# Side-chain swaps in a minibinder against cytochrome c4

The starting design is a 78-residue minibinder that rests helices 1 and 4 against bacterial cytochrome c4. None of the binders described here has been made or assayed; their structures and binding are computed predictions.

Target sequence: MNKWFITAIIALSIGFNLAHAAGNADEGKNKAAICAGCHGADGNSPINPLWPKIAGQSPRYIEKQIKDFKSGARVDQTMSPMAMPLSDQDIADLAAYYSSQKRQIGEAAADKVRTGEAIYRAGNLETGVAACMACHGPAGSGNPQANFPGIAGQHAPYVEKALKDFRDGKRTNDASKMMQGVASRMSDEEMAAVAQYVQGLSR

Starting binder sequence: MENLTEEQKEEVENLLSEVYKYLSLAFFSEKQGKDDGYAEKFKEAYEKAVKKYPDYFEPNIPKSISEFKEQLKKQFQQ

Co-folded model of the target and the binder:
């Protein structure tokens, strides 16, 4: 084989475009009506606390979740069909828009906040529950670089349902099964308590 | 509805999600000029929810795509 063919093939592969990942928040606002019925125009999901707040969430995390609903890697009877008609550009623009919105913080139930804080900060060594703050941070801000979501101020019913879905294998789109591993060791009481703590957690 | 059982609360949640799903899909299809049946599915979901839990659903959700549009316009006006 002639070594000159190898050179031509390499030159052709350099021309890829990496600029298409960025979303436009103004275009996202123009497209947000399909989301806003459930999540609100600002992404705080006021109608039903089982619908997550998406306001202020990492745009990379929002994009991943919508893509996972669209592909079937994450399944929900409501979000899966809602994601289907969205193009890659729509997803990027919507993620930019909702990530730019301010998340509203809730309140933790007084009788659960102490237990919830203990689980969040220290886990449970006796049962093997890992501390939540190791990945989500001490203020619940997440880690956009690792694609760990911000959970501060999230609706407690949604947090509790998400933990149960990970434990029960109904949600499996977590990298390396990290959330499935954490949730698999948690009791219902621990899930309810940490969900309340997170709801009142401010950044 | 504080007097609902836990099973009934779950059913109300499932009905609420189904209504908003088809309402949003019907609105999106209408904006695209498509008739893919979501308006009919919204009507069916709305009527099912109101028939079973009228006190919860009648005062709390849009009755039509037109009402939904008006609510969205207000939310986005700031």

Binder helix 1 runs from the target's I47–W51 loop toward its M82 and P85. Binder helix 4 covers the target helix spanning K29 to G37 and reaches the following loop at A41. Each step applies one or more swaps to the current lead, the best-ranked design up to that point.

## Step 1: E13Y

Binder E13, on helix 1, hydrogen-bonds to target N48 and lies against L50. For the E13Y variant, the predicted result is a gain in binding over the starting design.

The tyrosine bonds to N48 through its backbone and spreads across target N48, P49 and L50, while binder S17 also gains a hydrogen bond to N48. An aromatic ring probably suits the nonpolar proline and leucine better than a carboxylate does. E13Y is carried forward.

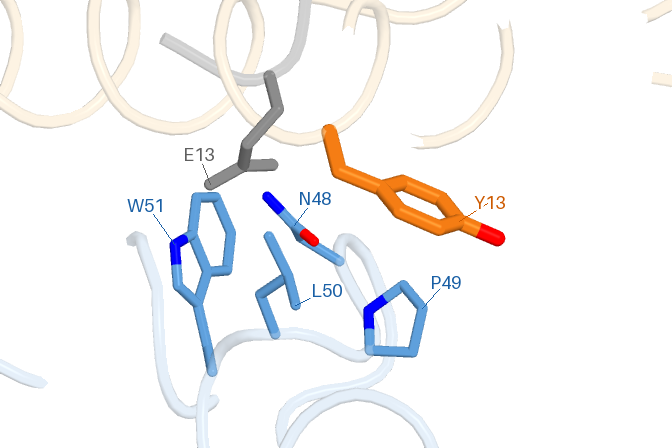
E13Y beside target N48, P49, L50 and W51, with the old side chain in gray, the new one in orange and target residues in blue. Each close-up shows one of several predicted models, with close polar atoms joined by dashes; the description keeps to bonds found in a majority of the models.

## Step 2: F28L

Farther along helix 1, binder F28 contacts target I34 and P85. Once F28L is introduced, the modeled interaction strengthens.

Leucine meets the same residues, so the contacts do not explain the gain, although a smaller hydrophobic group may fit between them more easily. The swap is kept.

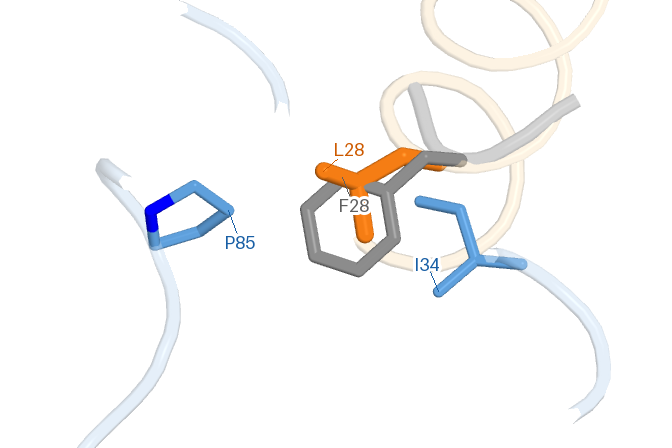
F28L with target I34 and P85.

## Step 3: L72I

Binder L72, on helix 4, sits against target A33 and A36. Predicted binding strength for the L72I variant is higher than for the current lead.

Isoleucine keeps those partners and adds target G37, suggesting that its branching suits this stretch of small residues. Elsewhere, binder K21 engages target Q77 more fully and binder L28 reaches target M82, while binder Y13 and Y20 each give up some packing. L72I joins the lead.

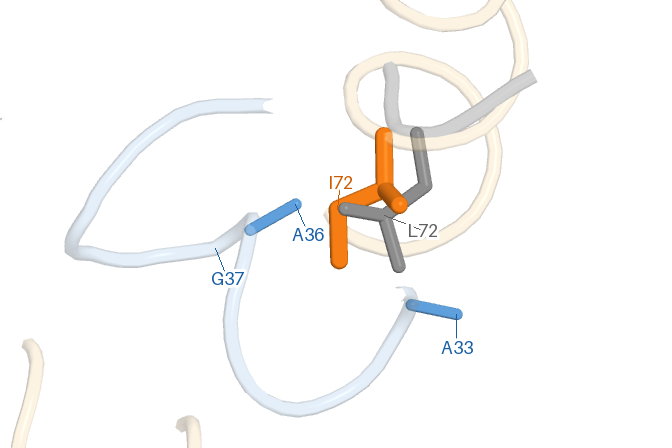
L72I with target A33, A36 and G37.

## Step 4: K21Y

Binder K21, midway along helix 1, hydrogen-bonds to target Q77 and lies along both Q77 and T78. When K21Y is modeled, it appears to impair binding severely.

The variant cannot be placed reliably on the target, so its contacts are unknown. A rigid ring may be unable to copy the flexible reach of lysine toward this polar patch. K21 stays.

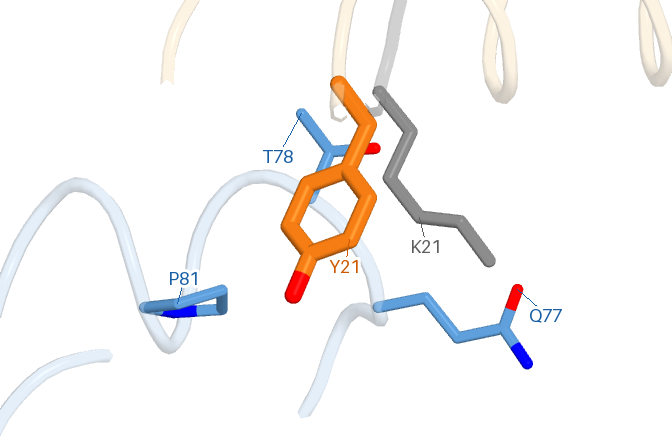
K21Y with target Q77, T78 and P81.

## Step 5: S17E/S24A/F27I

On helix 1, binder S17 hydrogen-bonds to target N48 and W51, while binder S24 and F27 touch target M82 and I34, respectively. The prediction marks S17E/S24A/F27I as probably a better binder.

The glutamate bonds to target W51 and T78, though it approaches the like charge of target D76. Alanine and isoleucine keep their predecessors' nonpolar partners, and binder I72 loses target A36. Alanine plausibly suits a methionine better than serine does, but no swap can be credited separately. All three are carried forward.

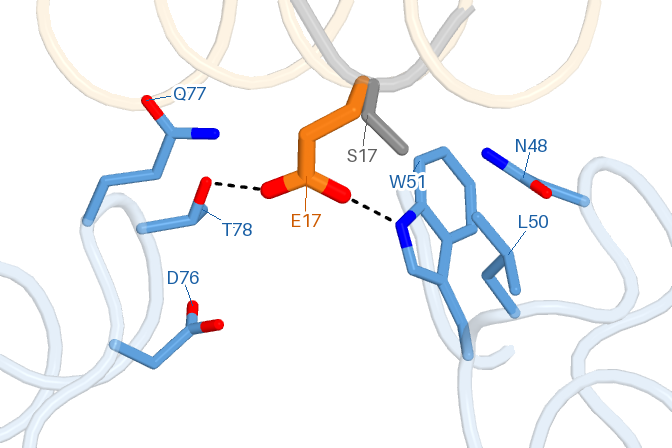
S17E with target N48, W51, D76 and T78.

## Step 6: Y13L/F76Q

Binder Y13 now contacts target N48, P49, L50 and P157, and binder F76, on helix 4, lies across target K29, A32, A33, A36 and A41. Carrying Y13L/F76Q, the binder is predicted to bind far worse than the current lead.

Leucine holds the loop contacts but loses P157. Glutamine touches A33 and bonds to the backbone of K29, leaving the other alanines, and binder Q75 loses its hydrogen bonds to the target backbone at A36 and A41. Binder E17 also releases target T78. Reduced nonpolar coverage is a likely cause, though either swap could contribute. Neither is kept.

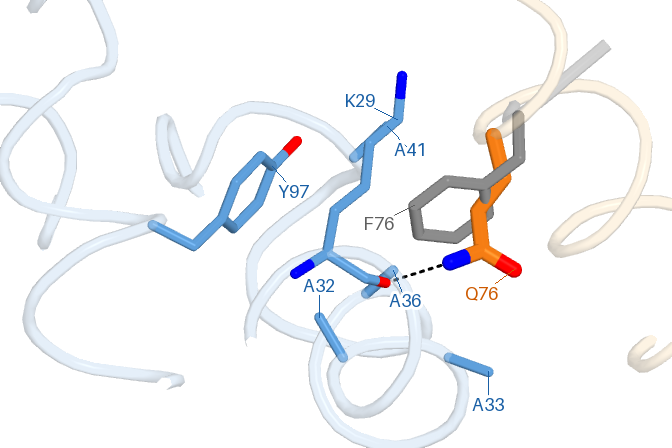
F76Q with target K29, A32, A33, A36 and A41.

## Step 7: L16E/E17S

Binder L16 rests on target N48, and binder E17 bonds to target W51 and T78 near D76. For L16E/E17S, the computed result is a gain in binding over the current lead.

The new E16 hydrogen-bonds to N48, the restored S17 bonds to and touches W51, and binder Y13 settles back onto N48. Moving the acid one position may supply a polar partner while easing repulsion from D76, but these effects are not separated. Both swaps enter the lead.

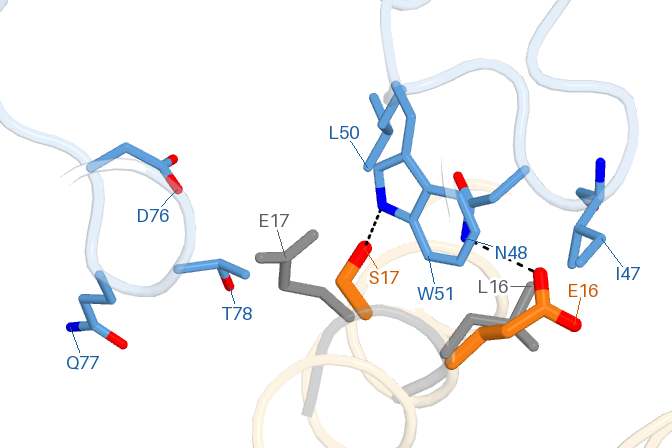
L16E and E17S with target N48, W51, D76 and T78.

## Step 8: Q78L

Binder Q78, the last residue of the chain, has no lasting contact with the target. Once Q78L is introduced, the predicted interaction remains about the same.

Leucine finds no stable partner either, which probably explains the indifference. The lead keeps Q78.

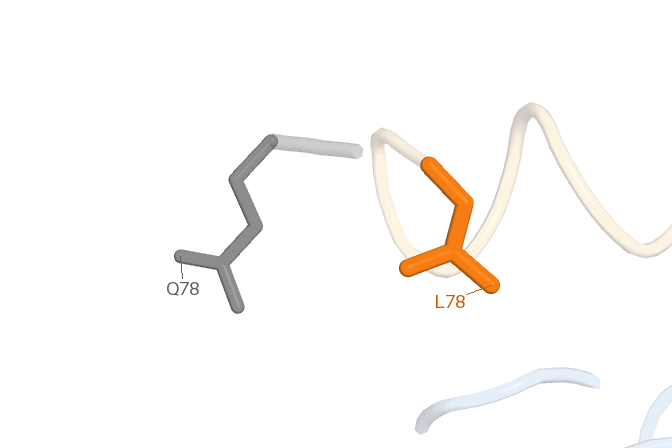
Q78L, with the old binder laid onto the new pose and no target residue near enough to draw.

## Step 9: F76Q

The ring of binder F76 covers target K29 and the alanines A32, A33, A36 and A41. Computed binding strength with F76Q alone is lower than for the current lead.

Glutamine retains only A33, and binder Q75 again loses its bonds to the target backbone. The phenylalanine therefore seems both to bury a nonpolar patch and to hold its neighbor in bonding position. F76 stays.

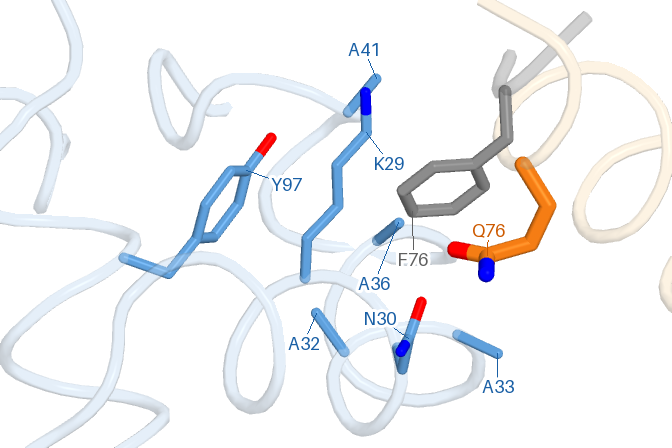
F76Q with target K29, A32, A33, A36 and A41.

## Step 10: S17E/Q32E/A49G

Binder S17 bonds to target W51, binder Q32 only grazes target P85, and binder A49, on helix 2, has no regular target partner. When S17E/Q32E/A49G is modeled, it appears to impair binding.

Binder E17 trades the W51 hydrogen bond for one to target T78 and again approaches D76. The other swapped positions remain peripheral, and binder A24 picks up target I34. Charge repulsion or a helix loosened by glycine could be responsible, but S17E was also part of a favorable set in step 5, so the cause is unresolved. The lead is unchanged.

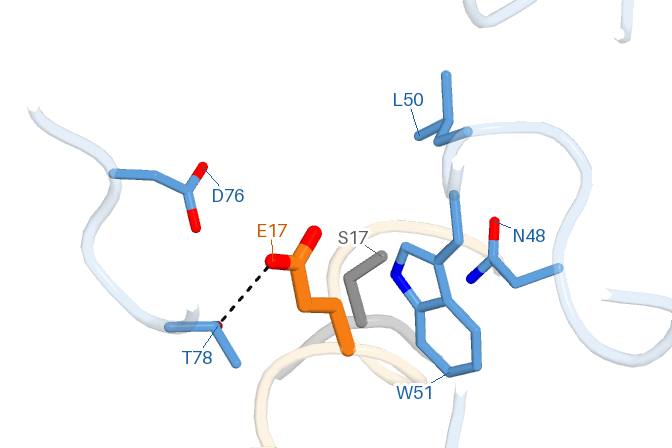
S17E with target W51, D76 and T78.

## Step 11: Y13R

Binder Y13 lies over target N48, P49 and L50, with its backbone bonded to N48. The prediction marks Y13R as probably a worse binder.

Arginine preserves that bond and the P49 and L50 contacts, and it reaches target P157, but it no longer rests against N48. As with the original glutamate, a flexible charged chain may cover this loop less well than a ring. Y13 is retained.

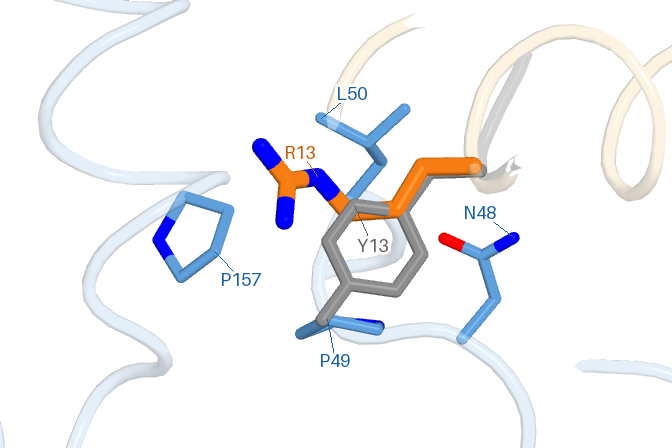
Y13R with target N48, P49, L50 and P157.

## Step 12: N14D/A24S/F76Q

Binder N14 brushes target L50, binder A24 touches target M82, and binder F76 covers the target's alanine patch. Carrying N14D/A24S/F76Q, the binder is expected to bind much worse than the current lead.

Aspartate and serine keep the same partners, while glutamine holds only target A33 and binder Q75 loses its bonds to the target backbone. The drop exceeds that for F76Q alone, suggesting an added cost from N14D, A24S or both that the contacts do not reveal. None is kept.

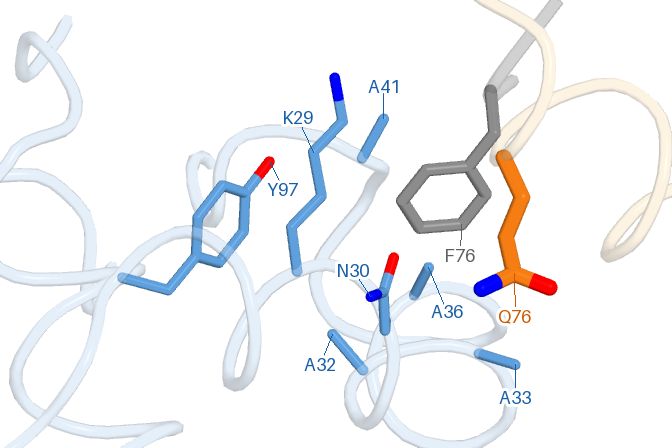
F76Q with target K29, A32, A33, A36 and A41.

## Step 13: E16W

Binder E16 hydrogen-bonds to target N48. For E16W, the predicted result is a large loss of binding relative to the current lead.

Tryptophan gives up that bond and leans on target I47, although binder S17 gains a bond to N48. Since leucine served here in earlier leads without a hydrogen bond, the bulk of the indole may be part of the problem. E16 stays.

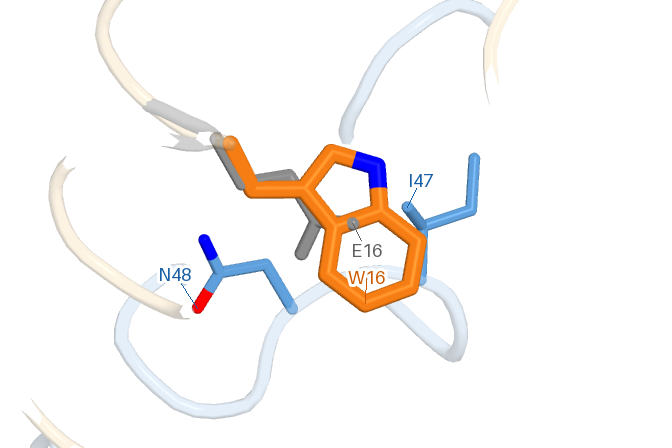
E16W with target I47 and N48.

## Step 14: Y13I/E16L/F76Q

Binder Y13 and E16 engage the target loop around N48, and binder F76 covers the target's alanine patch. Once Y13I/E16L/F76Q is introduced, the modeled interaction weakens sharply.

No dependable arrangement of the complex emerges. Disturbing both contact helices at once may leave too little to position the binder, though each swap's share is unknown. The current lead stands.

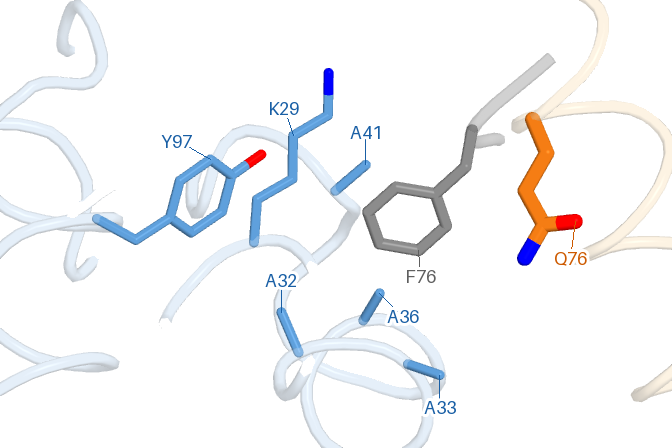
F76Q near target K29, A32, A33, A36 and A41, with the variant laid onto the earlier design's pose.

## Step 15: F68I

Binder F68, on helix 4, lies against target G37. Predicted binding strength for the F68I variant is far lower than for the current lead.

Isoleucine scarcely reaches G37, and binder Q75 loses its bond to the backbone of target A36. New contacts from binder L28 and I72 to target I34 and A36, respectively, do not compensate. Glycine has no side chain, so a long, flat ring is probably better able to reach the surface there. F68 is retained.

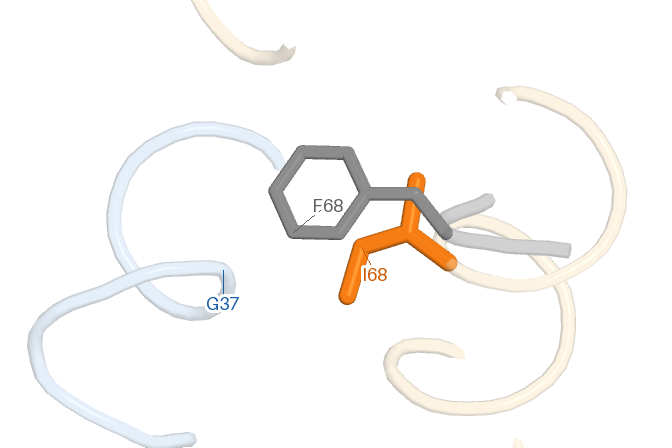
F68I with target G37.

## Step 16: K21Y/I72L/Q75K

Binder K21 engages target Q77 and T78, and binder I72 touches target A33 and G37. Binder Q75 rests on target G40 and bonds to the backbone of A36 and A41. The prediction marks K21Y/I72L/Q75K as probably a far worse binder.

Its placement is too uncertain to assign contacts. K21Y alone behaves similarly and could account for the loss, and I72L undoes a favorable swap, so the effect of Q75K cannot be judged. None is carried forward.

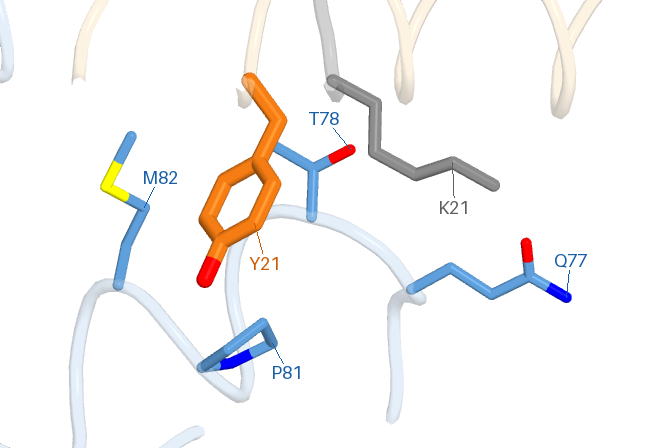
K21Y with target Q77, T78, P81 and M82.

## The E13Y/L16E/S24A/F27I/F28L/L72I design

The best design in the series is the lead from step 7. It is predicted to bind far better than the starting design, and its interface is modeled with confidence.

Final binder sequence: MENLTEEQKEEVYNLESEVYKYLALAILSEKQGKDDGYAEKFKEAYEKAVKKYPDYFEPNIPKSISEFKEQIKKQFQQ

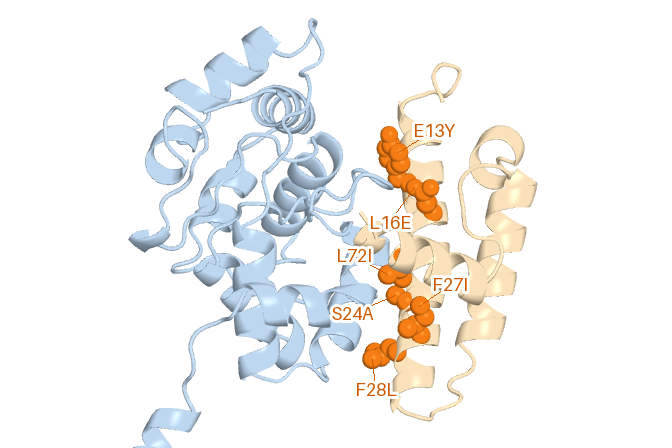
The whole final complex, with the target in pale blue, the binder in pale orange and side chains that differ from the start as orange spheres.

On binder helix 1, the predictions favor tyrosine at 13, over the target's N48–L50 loop, and lysine at 21, beside target Q77 and T78. Between them, glutamate at 16 and serine at 17 are favored as a pair, bonding to target N48 and W51. Toward target I34 and M82, compact nonpolar residues are preferred: leucine at 28 and, with support only as part of a set, alanine at 24 and isoleucine at 27. Binder Y20 contacts target C38, I47 and W51, and binder L25 contacts target P81, but neither is varied.

On binder helix 4, the predictions favor phenylalanines at 68 and 76 with isoleucine at 72, covering the target's glycine and alanines while binder Q75 bonds to the adjacent target backbone. They argue against bulky aromatics at 16 or 21, charged residues at 13, and replacing a ring with a shorter side chain at 68 or a polar one at 76.